# Mutating an antibody Fv against a RelE/ParE family toxin

The target is a type II toxin-antitoxin system RelE/ParE family toxin from Flavobacteriaceae.

Target sequence: MSNDRYSIFWTSIAKQSYVNELDFIKYKWNLKEVEKFMHMVEHQLSLLSNNVLQGRLSVKTGIYKLMISKQTSLFYVYRKDKKQIDLLLFWNNSKNPKALKNLLSKFKS

Starting heavy (HC) and light (LC) chains, each numbered sequentially: VH: QVQLQESGPGLVKPSQTLSLTCSFSGFSLSTSGYRIGWIRQPSGKGLEWLAHIISNDQKYYNPSLKSRLTISKDTSKNQVSLKITSVTAADTAVYFCARTRSISEAFDSWGQGTLVTVSS VL: DIQMTQSTSSLSASVGDRVTITCRASQSEIVFPNWYQQKPGKAVKLLIYWTSLLHSGVPSRFSGSGSGTDYTLTISSLQQEDFATYFCQQHDEYLSTFGQGTKLEIK

Modelled complex:
């Protein structure tokens, strides 16, 4: 029911971590799976931008988590004053949770 | 199947307002992942970004030209328009419109361009 | 504002050559340049985005790399259809700037 539409902003960490996930998928599987993942991310970002989808909020940090796939989670925040979603990190779910918390602490303001 | 086409006046006199329209097909700005931008190229020179507009109606302009530029959209017609006020000979260029997607932040589809000449 | 500089305005090469085109950012902050190909009478084409990601449908002989202030577009074995002008670009939500372009000409 919301008519709000958000633009997507890619932080440098989000860009690098997305590229890292593409490289992992290419190494582990193939280019077809890379293409499927890219389409999946594009679709999910469209749903986020249109307020059709919302990830799970960590009330303590204000950071939202969206599971893109079984393998990969996206962390993001809203900048409602800018009508903008800031993508923070694409995370490989098989990696160490302590490393995740360290990376996310870099986005505290 | 994504296509963009620029239309403009061809010739504009100095001090007048230049109006350009980008008509596109194969996608819709009602889909939040897309943006339309305007880029120009004077003869024999490089590319200069002018502005872009997002599906949520947010607008961004080249800071050096911002006071003269207005970008707008008509989502139902699949059109984006650009106006440049108070034109001079320095505004003579080929004008392109192009699309970005949120996934890449790159202009992945361009129109062929339309020449606009500012001359008395 | 980040300026992108392509110091070489033109470059001559032969079919089959390995060609490298360079682009320098005015600041050493992390940037993710895009690369475009322009031919007279044809639409501008995206080749590479975010430094190294190959756009769909672009031949694998094109690649991008770089870090810091120095970035390159490489064509591993030049084809006849690759003679064109190449532009690098820094783009984000708020601002876009292009390099001056490098024209690749037949030797």
């Amino acid at each position: 029911m919301s008519n709000d539409r958000y633009s997507i902003f890619w932080t440098s960490i989000a860009k690098q971590s997305y590229v890292n996930e593409l490289d992992f998928i290419k190494y582990k599987w193939n280019l077809k799976e890379v293409e499927k993942f890219m389409h999946m991310v594009e679709h999910q970002l469209s749903l986020l931008s249109n307020n059709v989808l919302q990830g799970r909020l960590s009330v303590k940090t204000g950071i939202y988590k969206l599971m893109i796939s079984k393998q990969t989670s996206l962390f993001y925040v809203y900048r409602k004053d800018k009508k903008q979603i800031d993508l923070l990190l694409f995370w490989n779910n098989s990696k160490n949770p302590k490393a995740l918390k360290n990376l996310l602490s870099k986005f505290k303001s | 199947q994504v296509q963009l086409q620029e239309s403009g006046p061809g010739l504009v006199k100095p001090s007048q307002t230049l109006s350009l329209t980008c008509s596109f097909s194969g996608f819709s700005l009602s889909t939040s992942g897309y943006r339309i931008g305007w880029i120009r190229q004077p003869s024999g020179k490089g590319l200069e970004w002018l502005a872009h507009i997002i599906s949520n109606d947010q607008k961004y302009y080249n800071p050096s030209l911002k006071s003269r530029l207005t970008i707008s959209k008509d989502t139902s017609k699949n059109q984006v328009s650009l106006k440049i006020t108070s034109v001079t000979a320095a505004d003579t260029a080929v004008y392109f419109c192009a699309r970005t997607r949120s996934i890449s932040e790159a202009f992945d589809s361009w129109g062929q361009g339309t020449l606009v000449t500012v001359s008395s | 504002d980040i300026q992108m500089t392509q110091s070489t305005s033109s470059l001559s090469a032969s079919v089959g050559d390995r060609v490298t085109i360079t682009c320098r950012a005015s600041q050493s902050e992390i940037v993710f340049p895009n690369w475009y190909q322009q031919k007279p009478g044809k639409a501008v084409k995206l080749l590479i985005y975010w430094t190294s990601l190959l756009h769909s449908g672009v031949p694998s002989r094109f690649s991008g790399s770089g870090s810091g202030t120095d970035y390159t577009l490489t064509i591993s074995s030049l084809q006849q259809e690759d003679f064109a002008t190449y532009f690098c670009q820094q783009h984000d939500e708020y601002l876009s700037t292009f390099g001056q372009g490098t024209k690749l000409e037949i030797k």

All structures and binding effects here are computed predictions, not measurements.

## Round 1: HC S102R

How does HC S102R affect recognition of the target?

Result: Predicted recognition is essentially the same. In CDR-H3, arginine keeps serine's contact with target I8 and backbone hydrogen bond to W10, and also reaches L45 and S46. Neighbouring HC R101 stops packing against target E42, perhaps offsetting that gain. The starting design remains the current lead.

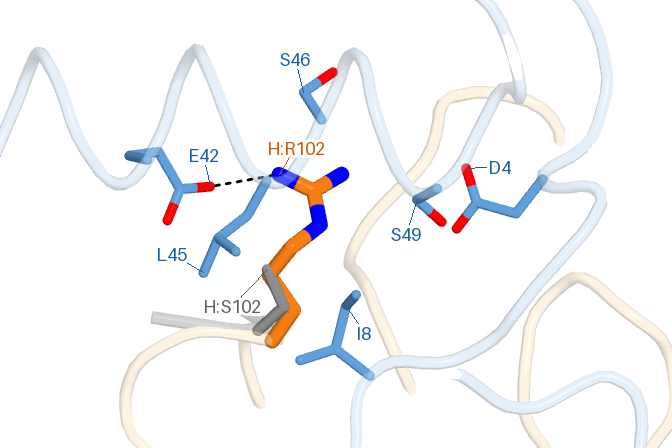
HC S102R, with the old side chain gray, the new one orange, and target residues including I8, L45 and S46 blue. Only one of the repeated predictions is pictured each time, with dashes for its possible hydrogen bonds; the text follows the consensus of the predictions, so the two can differ.

## Round 2: HC I103G

Is the HC I103G variant a stronger or weaker binder than the current lead?

Result: Much weaker, by prediction. This CDR-H3 isoleucine nestles among target W10, Y18, V41 and E42. Glycine probably leaves that largely hydrophobic pocket empty, and the variant finds no reliable binding position.

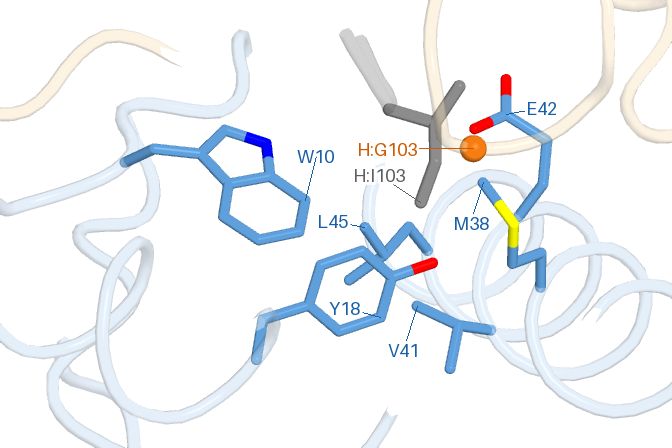
HC I103G beside target W10, Y18, V41 and E42.

## Round 3: HC N56D

Is HC N56D worse at binding than the current lead?

Result: Yes, it is predicted to be far worse. In CDR-H2, asparagine hydrogen-bonds to the backbone of target R5 and K83. Aspartate's side chain cannot donate hydrogen bonds, a plausible cause, though the variant's placement is too uncertain to tell.

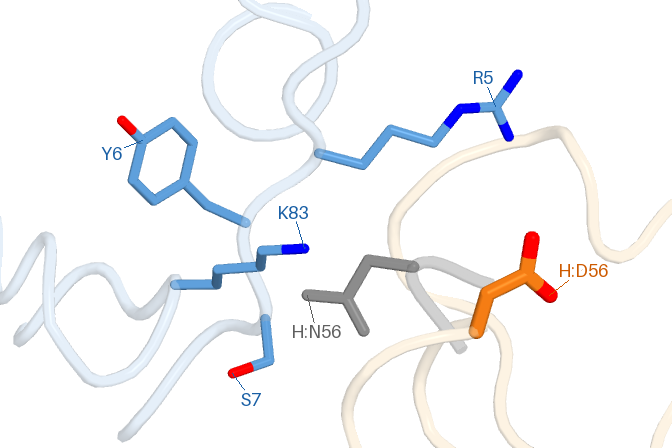
HC N56D overlaid on the earlier design's pose, near target R5 and K83.

## Round 4: HC Y34H + HC I103F

Would HC Y34H + HC I103F hurt how this binder sticks?

Result: No, little effect is expected. Histidine in CDR-H1 gives up tyrosine's glancing contact with target E42. Phenylalanine lies against target Y18, M38 and E42 and makes a backbone hydrogen bond to W10. The pocket seems to tolerate a ring in this pairing, but neither mutation is kept.

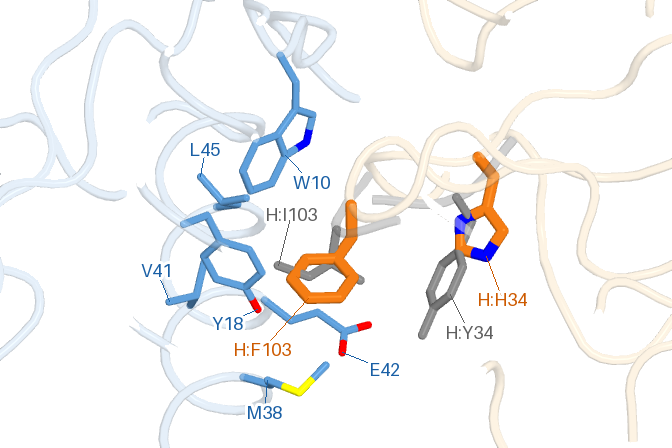
HC Y34H + HC I103F with target W10, Y18, M38 and E42.

## Round 5: HC I103L + HC E105Q

Would HC I103L + HC E105Q be a step backward?

Result: Yes, modelled binding worsens sharply. Leucine reshapes the pocket-filling side chain, while glutamine removes the CDR-H3 charge that pairs with target K15. No dependable complex emerges, and neither mutation can be blamed alone.

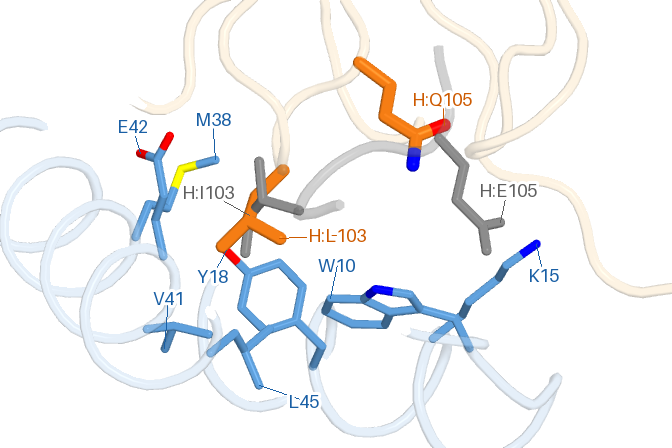
HC I103L + HC E105Q near target W10, K15 and Y18.

## Round 6: HC S102V

Does HC S102V weaken the interaction?

Result: No, the predicted interaction tightens. Valine preserves the contact with target I8 and the backbone bond to W10, and adds L45. Arginine reaches L45 too, so the benefit may come from meeting these nonpolar residues with a compact, nonpolar side chain. HC S102V joins the current lead.

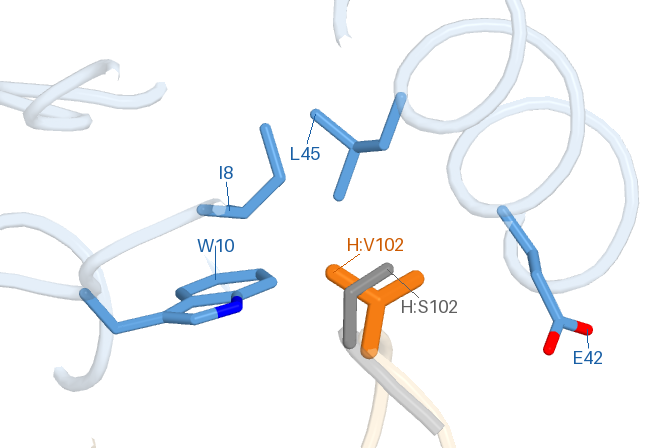
HC S102V beside target I8, W10 and L45.

## Round 7: HC E105Q + LC L53Y

What does HC E105Q + LC L53Y do to recognition?

Result: Predicted recognition improves. In CDR-L2, leucine touches target V19 and L22. The larger tyrosine spans L22, L31, V34 and M38, hydrogen-bonding to D23 and the backbone of L22 and D23. A ring tipped with a hydroxyl plausibly suits this greasy patch with a polar edge.

HC Q105 stays against target W10 but loses the K15 salt bridge. The two contributions cannot be separated, and both mutations carry forward.

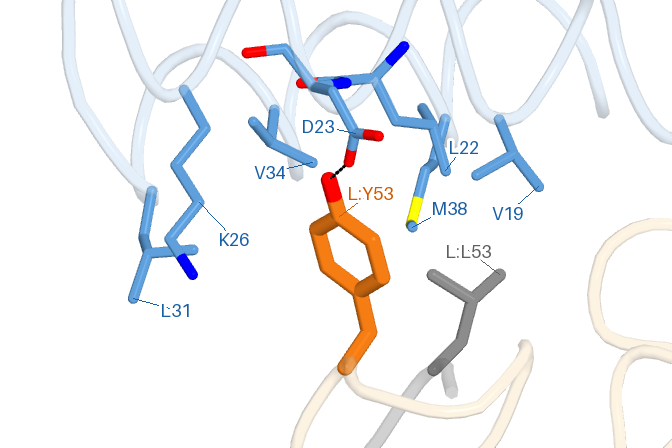
LC L53Y among target L22, D23, L31, V34 and M38.

## Round 8: LC Y49W + LC D92G

Is LC Y49W + LC D92G stronger or weaker than the current lead?

Result: Far weaker in the model. Framework position 49 still meets target M38, while glycine in CDR-L3 loses a faint contact with K15. LC Y53 also loses its bonds to the target backbone and its L31 contact. The bulky tryptophan may displace it, or glycine may loosen CDR-L3.

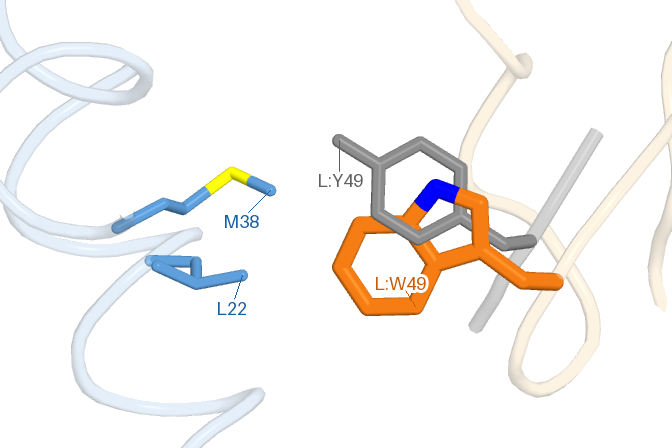
LC Y49W near target L22 and M38.

## Round 9: LC E93N

Does LC E93N bind worse than the current lead?

Result: No, it is predicted to bind better. This CDR-L3 glutamate rests on target F9 and hydrogen-bonds to the W10 backbone. Asparagine does both and also packs against W10, suggesting that a shorter, neutral side chain fits this strand better. The mutation is kept.

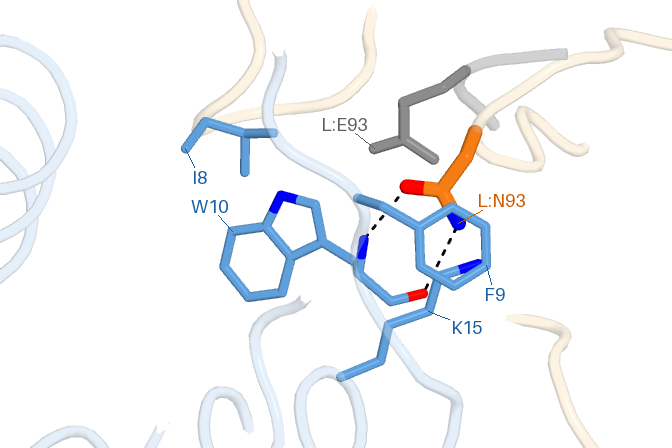
LC E93N beside target F9 and W10.

## Round 10: HC I103L + LC F32S

Would HC I103L + LC F32S hurt the binder's grip?

Result: Yes, it is predicted to hurt badly. Leucine retains isoleucine's partners and adds target M38. In CDR-L1, phenylalanine covers target K15, Q16 and V19, whereas serine only grazes V19. That lost cover is a suspect, though either mutation could contribute.

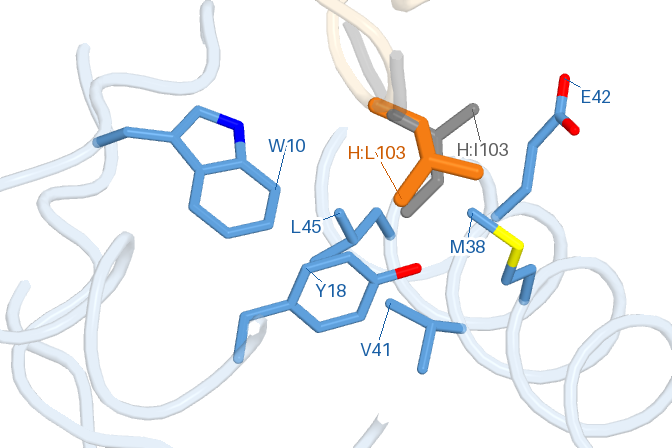
HC I103L with target W10, Y18 and M38.

## Round 11: HC G33L

Would HC G33L set this binder back?

Result: No, the prediction is more like standing still. Leucine extends from CDR-H1 to target E42, L45 and S46, where glycine makes no lasting contact. Meanwhile, LC Y53 trades target M38 for K26. The added packing brings no clear gain, and the mutation is dropped.

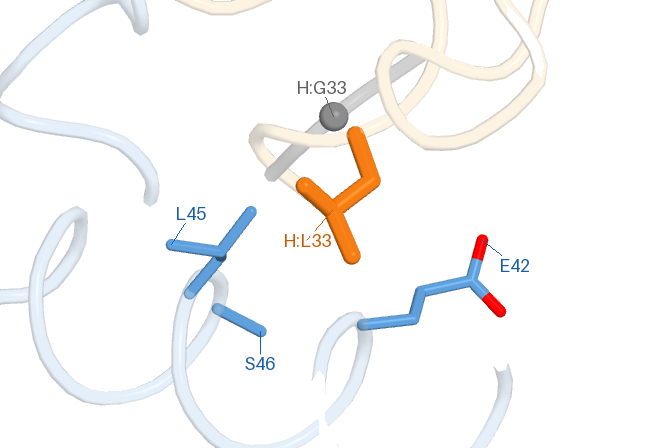
HC G33L beside target E42, L45 and S46.

## Round 12: HC I103L

Does HC I103L alone weaken the interaction?

Result: Yes, the computed interaction weakens. Leucine again adds target M38 to isoleucine's partners, but LC Y94 loses its packing with target F9 and hydrogen bond to Q84, bonding to the I8 backbone instead. Isoleucine's branching may seat the binder better.

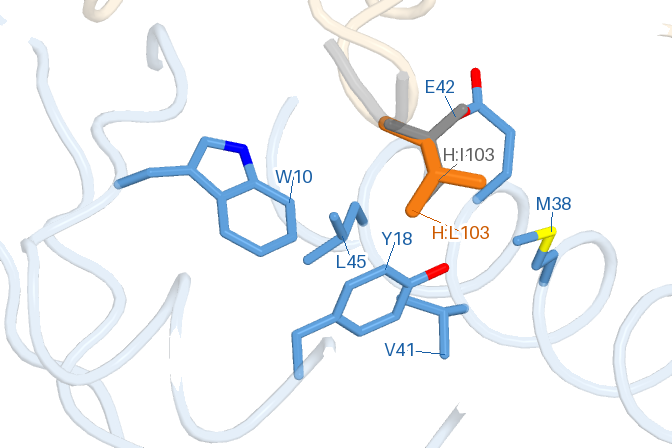
HC I103L among target W10, Y18, M38 and V41.

## Round 13: HC I103L + LC E29I

How does recognition respond to HC I103L + LC E29I?

Result: Predicted recognition suffers greatly. Leucine loses target Y18, and position 29 in CDR-L1 no longer brushes target S12. The backbone bond from HC V102 to target W10 also disappears, suggesting that the pair unsettles CDR-H3.

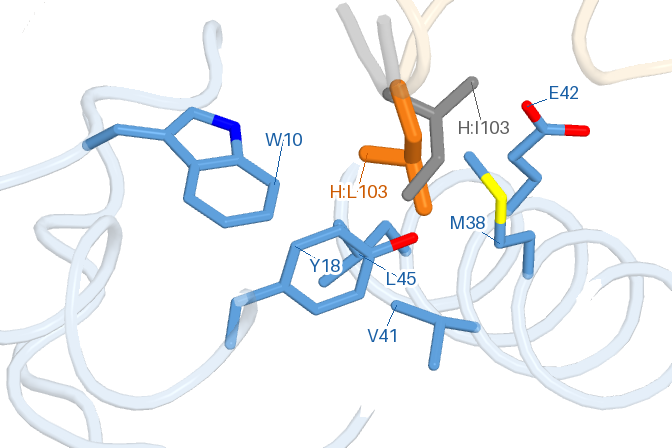
HC I103L near target W10, Y18, V41 and E42.

## Round 14: HC T31S + HC I103L

Does HC T31S + HC I103L make a stronger or weaker binder?

Result: Weaker, as modelled. Neither threonine nor serine at this CDR-H1 position engages the target steadily, and leucine keeps the pocket contacts while adding target M38. The contacts do not explain the decline.

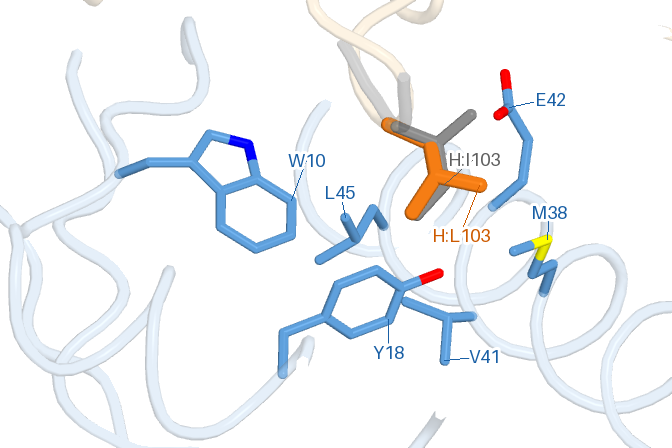
HC I103L beside target Y18, M38 and E42.

## Round 15: HC N56L

Is HC N56L worse at binding than the current lead?

Result: Yes, predicted binding is worse. Leucine loses asparagine's hydrogen bond to the target R5 backbone, and HC Q58 loses its bond to target S7. A new salt bridge from HC D57 to target K83 apparently cannot compensate. Like aspartate, leucine lacks a side-chain donor, which may explain both outcomes.

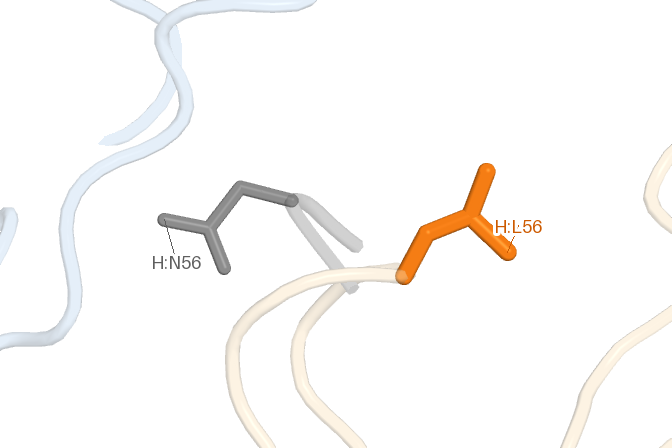
HC N56L, with the old binder overlaid on the new pose.

## Round 16: HC I54H + HC I103L

Would HC I54H + HC I103L hurt the binder's hold?

Result: Yes, a large loss is expected. Position 54 in CDR-H2 has no stable contact before or after, and leucine keeps isoleucine's partners. However, the binder shifts: HC Q58 loses its bonds to target S7 and K82, and HC V102 leaves target I8. The damage seems indirect.

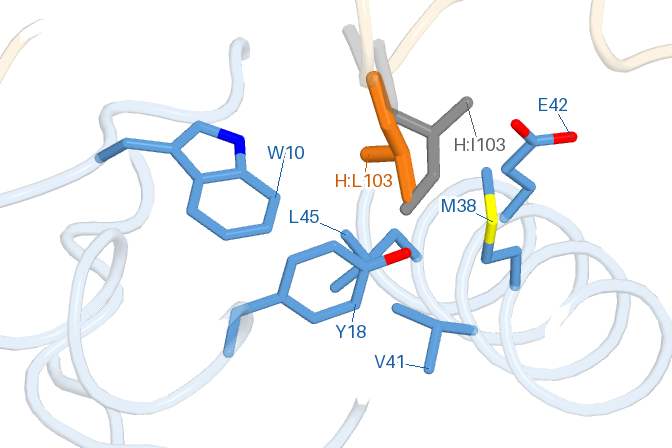
HC I103L with target W10, Y18, V41 and E42.

## Round 17: LC F32S

Would LC F32S alone be a step backward?

Result: Yes, predicted binding falls steeply. Serine merely skims target V19, where the ring lies across K15, Q16 and V19. With other contacts unchanged, uncovering this helix is the likely cause, and could by itself account for a drop like that in round 10.

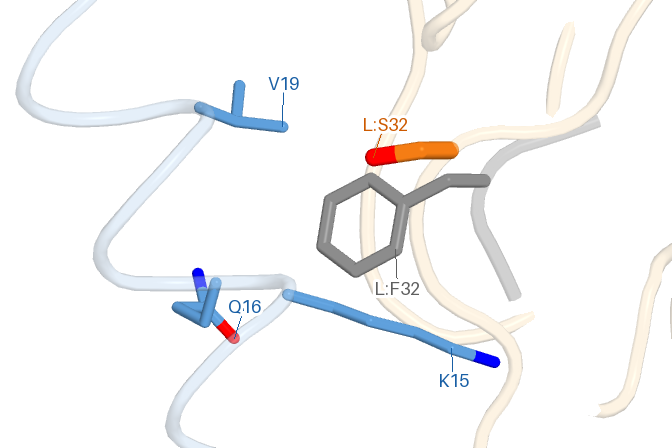
LC F32S beside target K15, Q16 and V19.

## What this target wants from a binder

The best design carries HC S102V + HC E105Q + LC L53Y + LC E93N. It is predicted to bind far better than the start, with a confidently modelled interface.

Final sequence: VH: QVQLQESGPGLVKPSQTLSLTCSFSGFSLSTSGYRIGWIRQPSGKGLEWLAHIISNDQKYYNPSLKSRLTISKDTSKNQVSLKITSVTAADTAVYFCARTRVISQAFDSWGQGTLVTVSS VL: DIQMTQSTSSLSASVGDRVTITCRASQSEIVFPNWYQQKPGKAVKLLIYWTSYLHSGVPSRFSGSGSGTDYTLTISSLQQEDFATYFCQQHDNYLSTFGQGTKLEIK

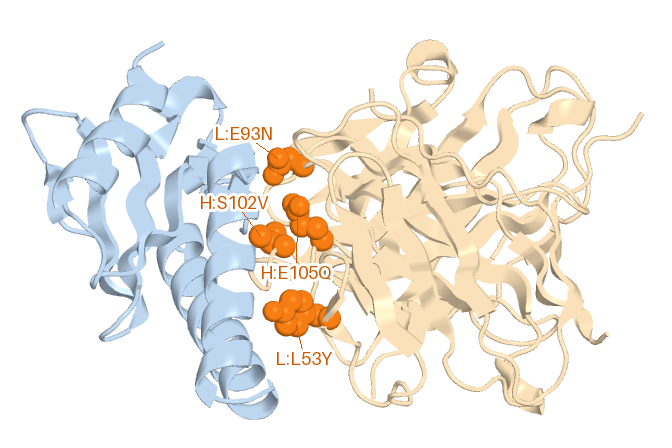
The final complex, with the target pale blue, the binder pale orange and mutated side chains as orange spheres.

Along the target's I8 to W10 strand, the predictions favor compact, nonpolar valine at HC 102 and neutral asparagine at LC 93. They prefer isoleucine at HC 103 for the pocket lined by target W10, Y18 and V41, and asparagine at HC 56 for bonding to the target backbone. Against the helices, they favor an aromatic ring at LC 32 and tyrosine at LC 53, the latter tested only alongside HC Q105.

They argue against glycine or even leucine at HC 103, serine at LC 32, aspartate or leucine at HC 56, and the pair LC Y49W + LC D92G. Simply touching more of the target, as HC S102R and HC G33L do, brings no predicted gain: side-chain shape and chemistry appear to matter more.